Fitting a nanobody to a response regulator receiver domain

How does a protein take hold of a patch of helix and loop where greasy side chains sit among charged ones? It has to cover the nonpolar surface while accommodating the polar groups nearby. That was the problem posed by our target, a response regulator receiver domain protein from Rhodospirillales. All structures and binding effects here were computed, and none was measured.

The target had this sequence: MHVQVKIRAASRALRLLVAEDEAVIALGLKQFLLSAGHDVCGIVATADDAVAAAGRLHPDLVLMDIMLRNGDGVDAACSIWEAYRIRSLFMSALDMATQRDRAAAAYPLGFLTKPYRCEDLLSRLEQAACAGIGA

The binder began as this nanobody: QVQLVESGGGLVQAGGSLRLSCAASGYNLSNAAVGWFRQAPGKEREGVAAMTASRDTTLYADSVKGRFTISRDKGKNTVYLQMDSLKPEDTATYYCAALIVDSDDWMELHWGQGTQVTVSS

Structure prediction before any mutation:
């Protein structure tokens, strides 16, 4: 099954940092984002590496898994916002209600509940680009 | 229906080698990122090796670098894990996984049923 027919081209490319500890998911996501016209400037597997990479690479946006090995993606996103003014789009398994209040300090772009449609991810990235993220 | 079936597990002495295979049906893996995971009793599942569809990028867990090699055969729709210099710590159930985008545009990780690898000292 091939989904290239369903992927709409980005109106403007974003430089994305992917924070995801499952390597197959991270590599598959990178391939998908590249095919959609975005750039993936880094992949990291831990909360600490996400903070360090954000400072080094200055992505336009972080795709942040809330549940990272040896760390908390919400805390990492808060640190990244405070230090670098880079926002995050959170990726999470079900039940985001318990995280929303704590996550507000990161000034997040939003939340995507896993599993998600490819279309929903692309729509969120398009909204970010239209709102001037990375401009 | 996507199915991933692992084979090639077994009992091997430390220092030995095994090659695991993961055959896919219902989906052409040439377009998917694929990988191998393992889980020992009482431990969390961990990623072992992964590769992109284009074969341009491979990732390995630090504990297996230099000993394990992921590869694929596009003609057979099959992913392999060559495991050399095996250690008792490598004892686990090994799972194949692929990131699949289904016909309804859902992005989801699909798992095989697993194959047991036991490394005796």
């Amino acid at each position: 099954m091939h989904v290239q027919v369903k992927i709409r081209a980005a109106s403007r490319a974003l430089r994305l940092l992917v924070a995801e500890d499952e390597a197959v998911i991270a590599l598959g996501l990178k391939q998908f984002l590249l095919s959609a016209g975005h750039d993936v400037c880094g992949i990291v597997a831990t909360a600490d590496d996400a903070v360090a990479a954000a400072g080094r690479l200055h992505p336009d946006l972080v795709l942040m898994d809330i549940m990272l090995r040896n760390g908390d993606g919400v805390d990492a996103a808060c640190s990244i916002w405070e230090a670098y003014r880079i926002r995050s789009l959170f990726m999470s398994a079900l039940d985001m209600a318990t995280q929303r209040d704590r996550a507000a300090a990161a000034y997040p772009l939003g939340f995507l509940t896993k599993p998600y449609r490819c279309e929903d991810l692309l729509s969120r990235l398009e909204q970010a680009a239209c709102a001037g993220i990375g401009a | 229906q996507v199915q991933l079936v692992e084979s090639g597990g077994g009992l091997v002495q430390a220092g030995g080698s095994l090659r695991l295979s993961c055959a896919a049906s219902g989906y052409n893996l040439s377009n998917a990122a694929v990988g191998w995971f393992r889980q020992a009793p009482g431990k969390e599942r961990e990623g072992v090796a992964a590769m992109t569809a284009s074969r341009d990028t491979t990732l390995y867990a630090d504990s297996v670098k230099g000993r394990f090699t992921i590869s694929r055969d596009k003609g057979k729709n099959t992913v392999y894990l060559q495991m050399d210099s095996l250690k008792p710590e490598d004892t686990a159930t090994y799972y194949c996984a692929a990131l699949i985008v289904d016909s309804d545009d859902w992005m989801e990780l699909h798992w095989g049923q697993g194959t047991q690898v036991t490394v005796s000292s």

Residues were numbered sequentially along each chain, without an antibody numbering scheme. At the outset, the binder's A33 in CDR1, F37 in the framework, and A50, T52 and L59 in CDR2 lay against the target helix spanning A23 to F32. In CDR3, L99 and L109 met that same helix, while D105, W106 and M107 ran alongside the target's P115 to C118. Each mutant was built on, and compared with, the best design so far, which I'll call the template.

Predicted binding after V34M was on par with that of the starting template. The binder's V34, in CDR1, only grazed the target's V24, and the longer methionine did no more. Although the binder's L59 gained a contact with the target's A23, the mutation was not kept.

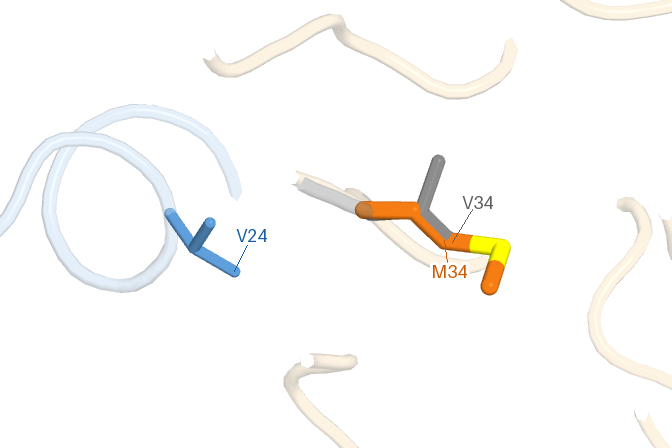
V34M is shown near the target's V24, with the old side chain in gray, the new one in orange and the target in blue. In every panel, a dashed line is a polar contact in that particular model; the text goes by what most predictions agree on, which may be fewer bonds.

Now, when it came to S103N, modelled binding stayed about where it was. Neither serine nor asparagine made a lasting contact from this CDR3 position, so the new amide apparently had nothing to work with. The template was unchanged.

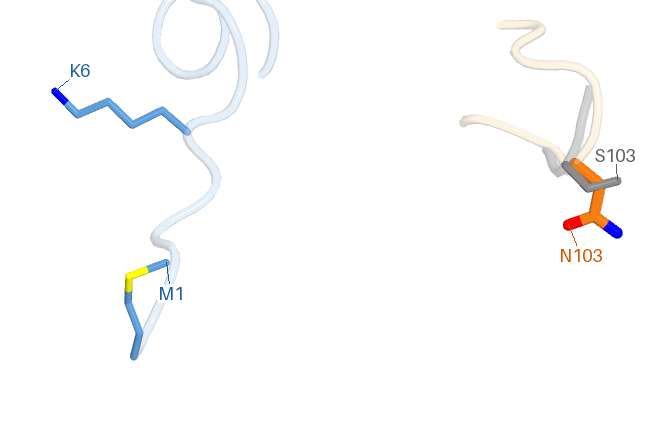
S103N is shown with the target's M1 and K6.

The computed effect of M107L+L109T on binding was strongly unfavorable. In the template, M107 rested against the target's F32 and C118 and formed a backbone hydrogen bond with Y116, while the binder's L109 covered the target's V24 and I25. The mutant could not be placed reliably on the target and was dropped. Branched leucine may have fitted less well than flexible methionine, or the small, polar threonine may have left nonpolar surface uncovered.

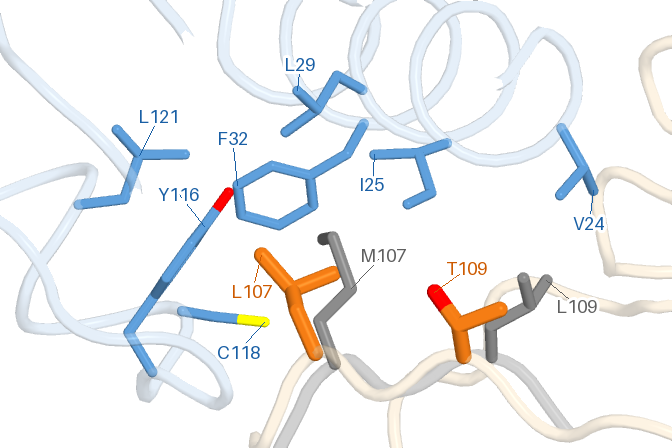
M107L+L109T is shown with target residues including V24, I25, F32, Y116 and C118.

Binding after D105G was predicted to be better than that of the template. This CDR3 aspartate had touched the target's C118 and hydrogen-bonded to the backbone of E119, but it also put a negative charge near that glutamate. Glycine retained only the main-chain hydrogen bond to C118, and the binder's D104 gained a backbone hydrogen bond to the target's R117. Relief from charge repulsion plausibly outweighed the lost contacts. This mutant became the template.

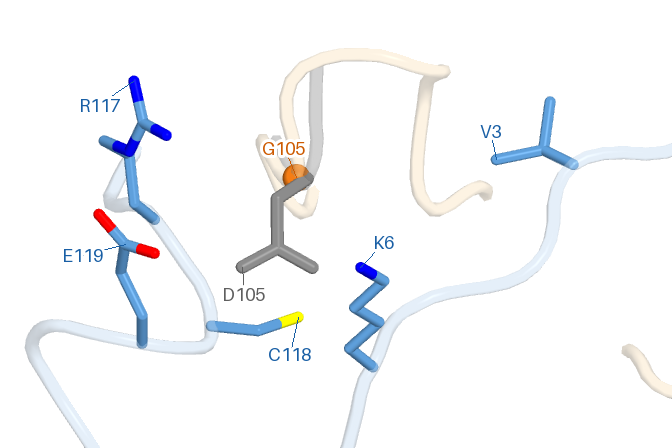
D105G is shown with target residues including R117, C118 and E119.

With A33T+L99S, predicted binding got much worse. The binder's A33 had sat against the target's L27, and its L99 against I25 and G28. Both mutations brought hydroxyl groups to nonpolar surface, and serine also removed most of leucine's bulk. Either could have been costly, but no dependable model of the complex emerged to inspect. Neither was carried forward.

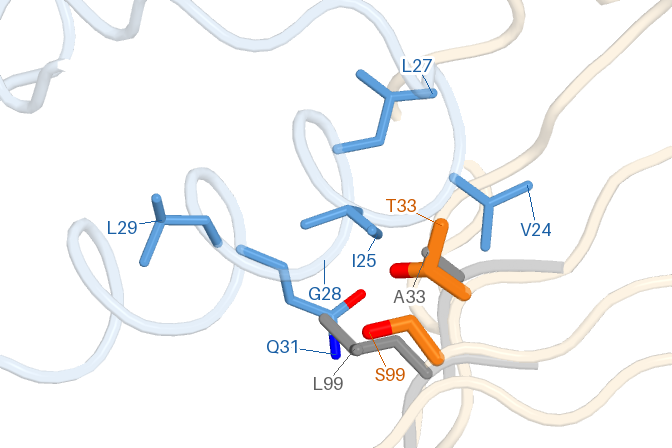
A33T+L99S is shown with target residues including I25, L27 and G28.

For A33V+G105L, the modelled effect on binding was also very unfavorable. The binder's V33 reached beyond the target's L27 to V24, G28 and Q31. Its L105 kept the backbone bond to the target's C118 and added contacts with V5 and E119. So the mutant touched more and fared worse, perhaps through crowding at the helix or a greasy side chain beside a charge. The template stood.

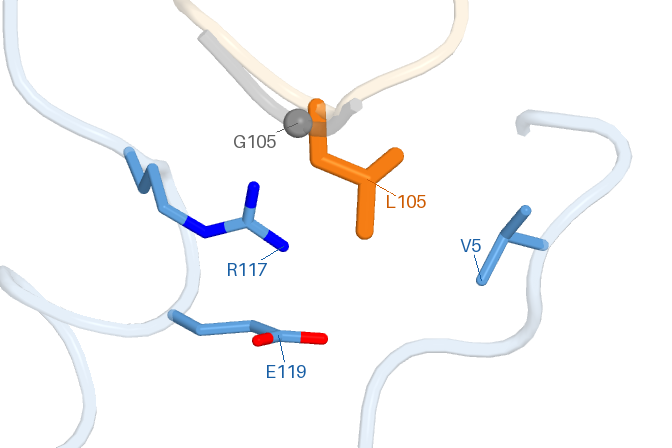
G105L is shown with the target's V5, R117 and E119.

Expected binding after S103D was level with that of the template. The binder's serine had brushed the target's V3, and aspartate brushed M1, H2 and Q4 instead. Such glancing encounters with the target's N-terminus probably contributed little, and serine stayed.

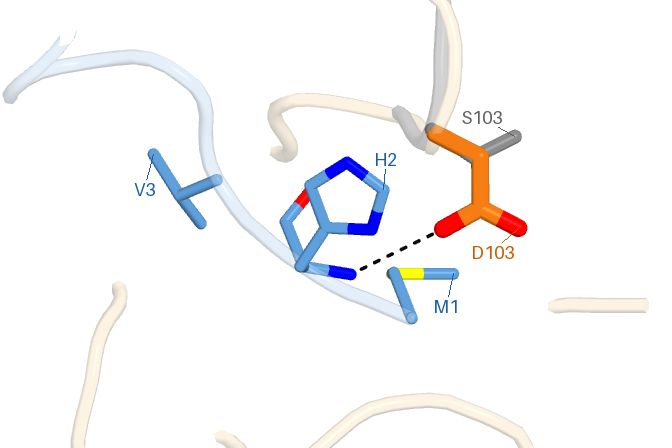
S103D is shown with the target's M1, H2 and V3.

When it came to T52S, computed binding got better. Serine is threonine without a methyl group, and both lay against the target's L27 from this CDR2 position. Elsewhere, the binder's N31 lost a backbone hydrogen bond to the target's Q31. These contacts did not explain the gain, though the smaller residue may have settled more easily against the helix. T52S joined D105G in the template.

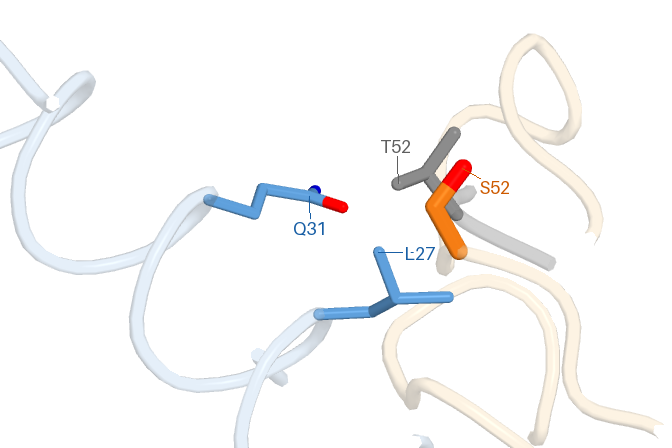
T52S is shown with the target's L27 and Q31.

The predicted effect of N31Q+V101F on binding was unfavorable. In the current template, N31 of CDR1 hydrogen-bonded to the target's M1 and H2, and glutamine exchanged these for a backbone bond to the target's Q31. In CDR3, phenylalanine kept valine's contact with the target's C118 but traded M1 and V3 for F32, while the binder's M107 picked up the target's L29. Both mutated positions thus let go of the N-terminus, and this mutant alone could not say which mattered. It was set aside.

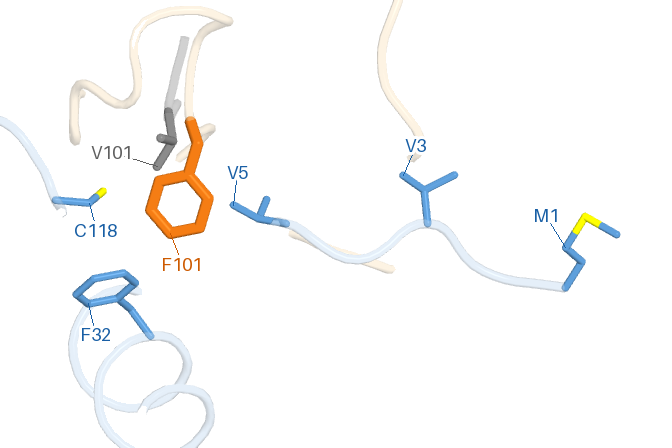
V101F is shown with the target's M1, V3, V5, F32 and C118.

Modelled binding after A50V+L99V was far worse than that of the template. The binder's V50 added the target's L27 to alanine's contacts with A23 and V24, and its V99 added V24 to leucine's contacts with I25 and G28. Meanwhile, the binder's L59 came away from L27, and its L109 from V24. Valine branches close to the backbone, which may have disturbed how these neighbors met the helix. The pair was discarded.

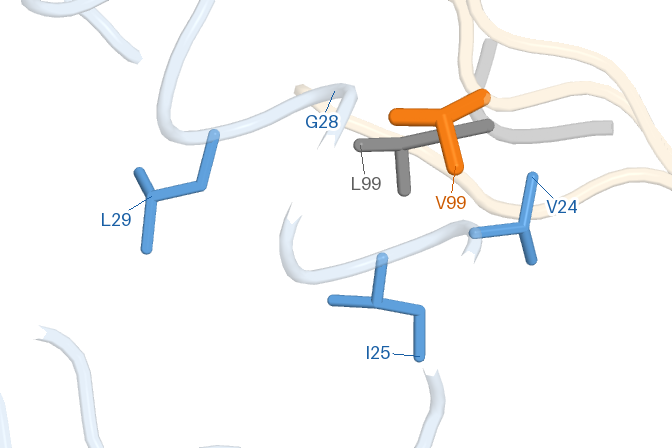
L99V is shown with the target's V24, I25, G28 and L29.

With L99T+D104E, binding was predicted to get worse. The binder's T99 touched the target's V24, I25 and G28 and even hydrogen-bonded to the backbone of V24 and I25. Its E104 kept aspartate's backbone bond to the target's R117. Elsewhere, the binder's M107 gained the target's L29, and its E108 lost P115. One reading is that the new hydrogen bonds did not repay the loss of leucine's hydrocarbon bulk, although D104E may have contributed. The template was retained.

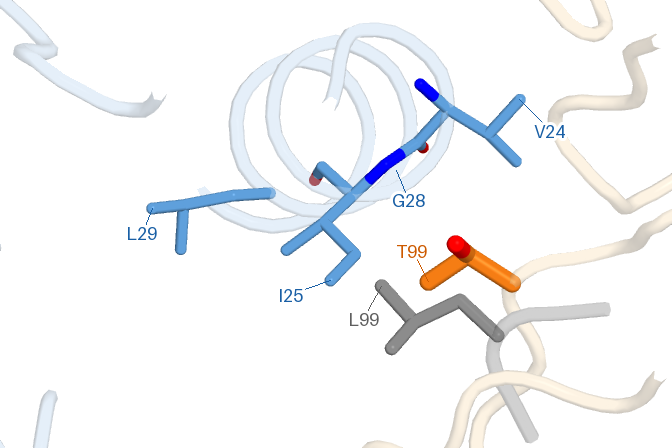
L99T is shown with the target's V24, I25, G28 and L29.

The computed effect of G105S on binding was essentially null. Serine preserved the main-chain bond to the target's C118. Around it, the binder's V101 shifted from the target's C118 to G28, and its M107 from F32 to L29. Glycine stayed, but serine's similar showing suggested that the earlier gain owed more to removing aspartate than to glycine's unusual flexibility.

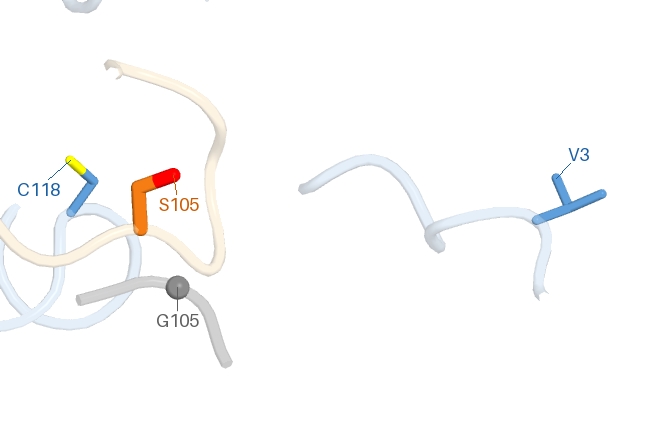
G105S is shown with the target's V3 and C118.

Predicted binding after N31Q alone was on par with that of the template, which was kept. Glutamine gave up the hydrogen bonds to the target's M1 and H2 and found no stable replacement. Those bonds therefore seemed dispensable, which pointed to V101F as the likelier liability in the earlier pair, perhaps because of its bulky ring.

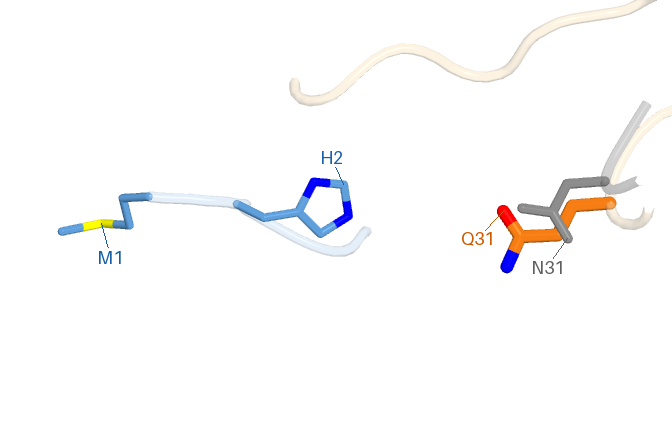
N31Q is shown with the target's M1 and H2.

As for N31S, modelled binding stayed roughly where it was. The shorter serine likewise lost hold of the target's M1 and H2, reinforcing the idea that this CDR1 contact added little. Asparagine remained in the template.

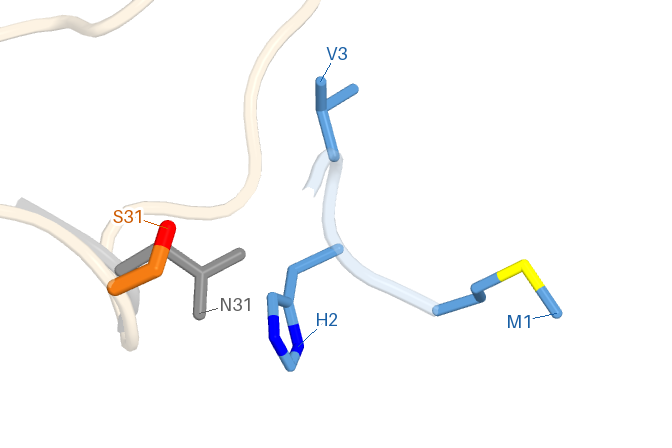
N31S is shown with the target's M1, H2 and V3.

The expected effect of N31D+A50L on binding was strongly unfavorable. The binder's D31 had no persistent partner. Its L50 still met the target's A23 and V24, but its L59 lost the target's L27, just as in the mutant carrying A50V. Since position 31 had tolerated other changes, excess bulk at 50 was the more plausible cause, though the new charge was never tested alone. Both mutations were dropped.

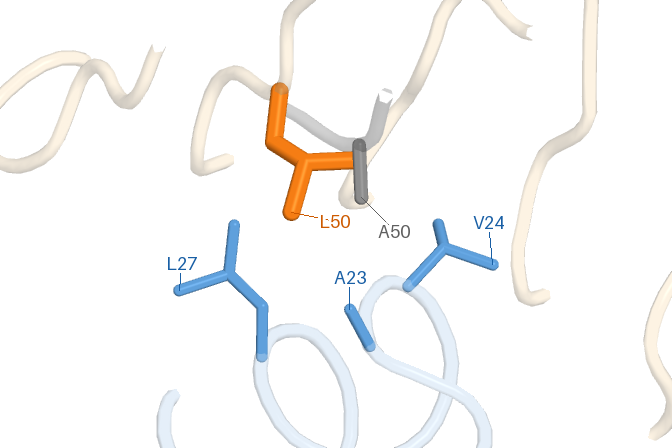
A50L is shown with the target's A23, V24 and L27.

Computed binding after L99F+E108Q was better than that of the template. In CDR3, phenylalanine lay on the target's I25 and G28 as leucine had, and glutamine touched the target's P115 as glutamate had. Because G28 has no side chain, it may have offered room for a broad, flat ring. Removing a charge beside the proline could also have helped. The unchanged partners could not settle the credit, and both mutations entered the template.

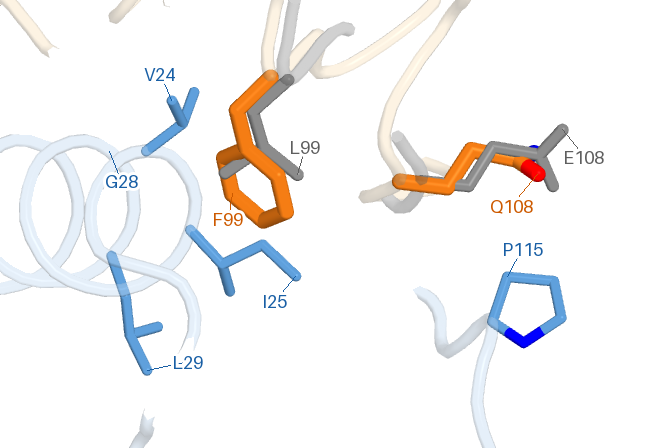
L99F+E108Q is shown with target residues including I25, G28 and P115.

Now, when it came to D104Y, predicted binding stayed about where it was. In this template, D104 of CDR3 only skimmed the target's R117. Tyrosine made a backbone hydrogen bond there, and also leaned on and hydrogen-bonded to the target's H2. Once again, contact with the N-terminus seemed to count for little, and the mutation was not adopted.

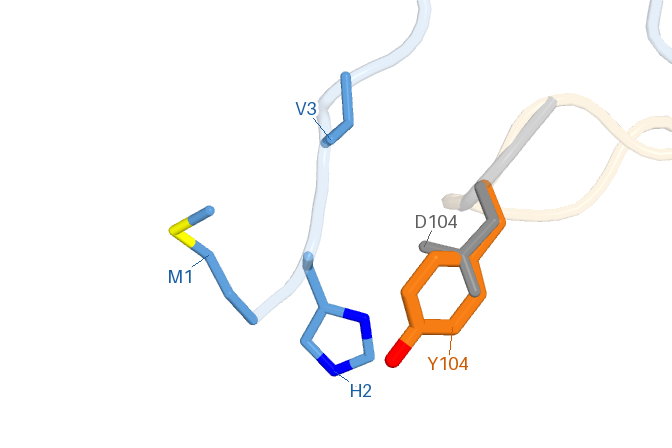
D104Y is shown with the target's M1, H2 and V3.

The best design overall therefore carried T52S+L99F+D105G+E108Q. It was predicted to bind far better than the starting nanobody, with a confidently modelled interface.

Its sequence was: QVQLVESGGGLVQAGGSLRLSCAASGYNLSNAAVGWFRQAPGKEREGVAAMSASRDTTLYADSVKGRFTISRDKGKNTVYLQMDSLKPEDTATYYCAAFIVDSDGWMQLHWGQGTQVTVSS

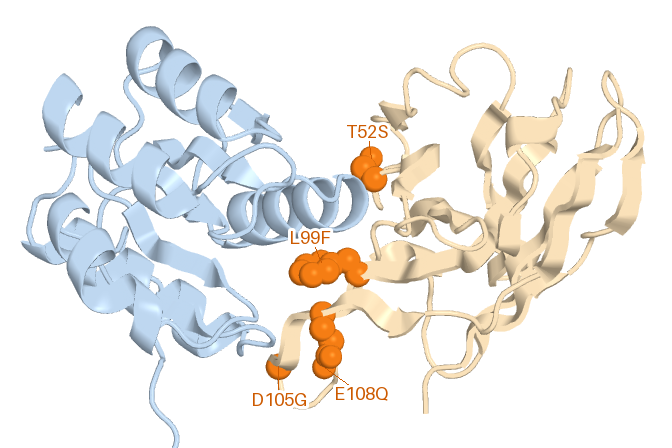
The whole final complex is shown with the target in pale blue, the binder in pale orange and the side chains changed by T52S+L99F+D105G+E108Q as orange spheres.

So what did this target want from a binder? The predictions favored a close nonpolar cover over the target's A23, V24, I25, L27 and G28. On the binder, that meant small residues at 33, 50 and 52, namely alanine, alanine and serine, among the larger F37, L59 and L109. Position 99 was best served by a large hydrophobic side chain, with phenylalanine doing best in company with a neutral glutamine at 108.

Along the target's P115 to C118, the favored designs used backbone hydrogen bonds from binder positions 105 and 107, with V101, W106 and M107 supplying nonpolar contact. A small, uncharged glycine or serine suited 105, near the target's E119.

The predictions argued against aspartate at 105. With less certainty, since these mutations came in pairs, they also disfavored enlarging 33, 50 or 101, putting leucine at 105, shrinking 99 or making it polar, and replacing M107 and L109 together. The changes tried singly at binder positions 31, 34, 103 and 104 made little predicted difference, even when hydrogen bonds came or went.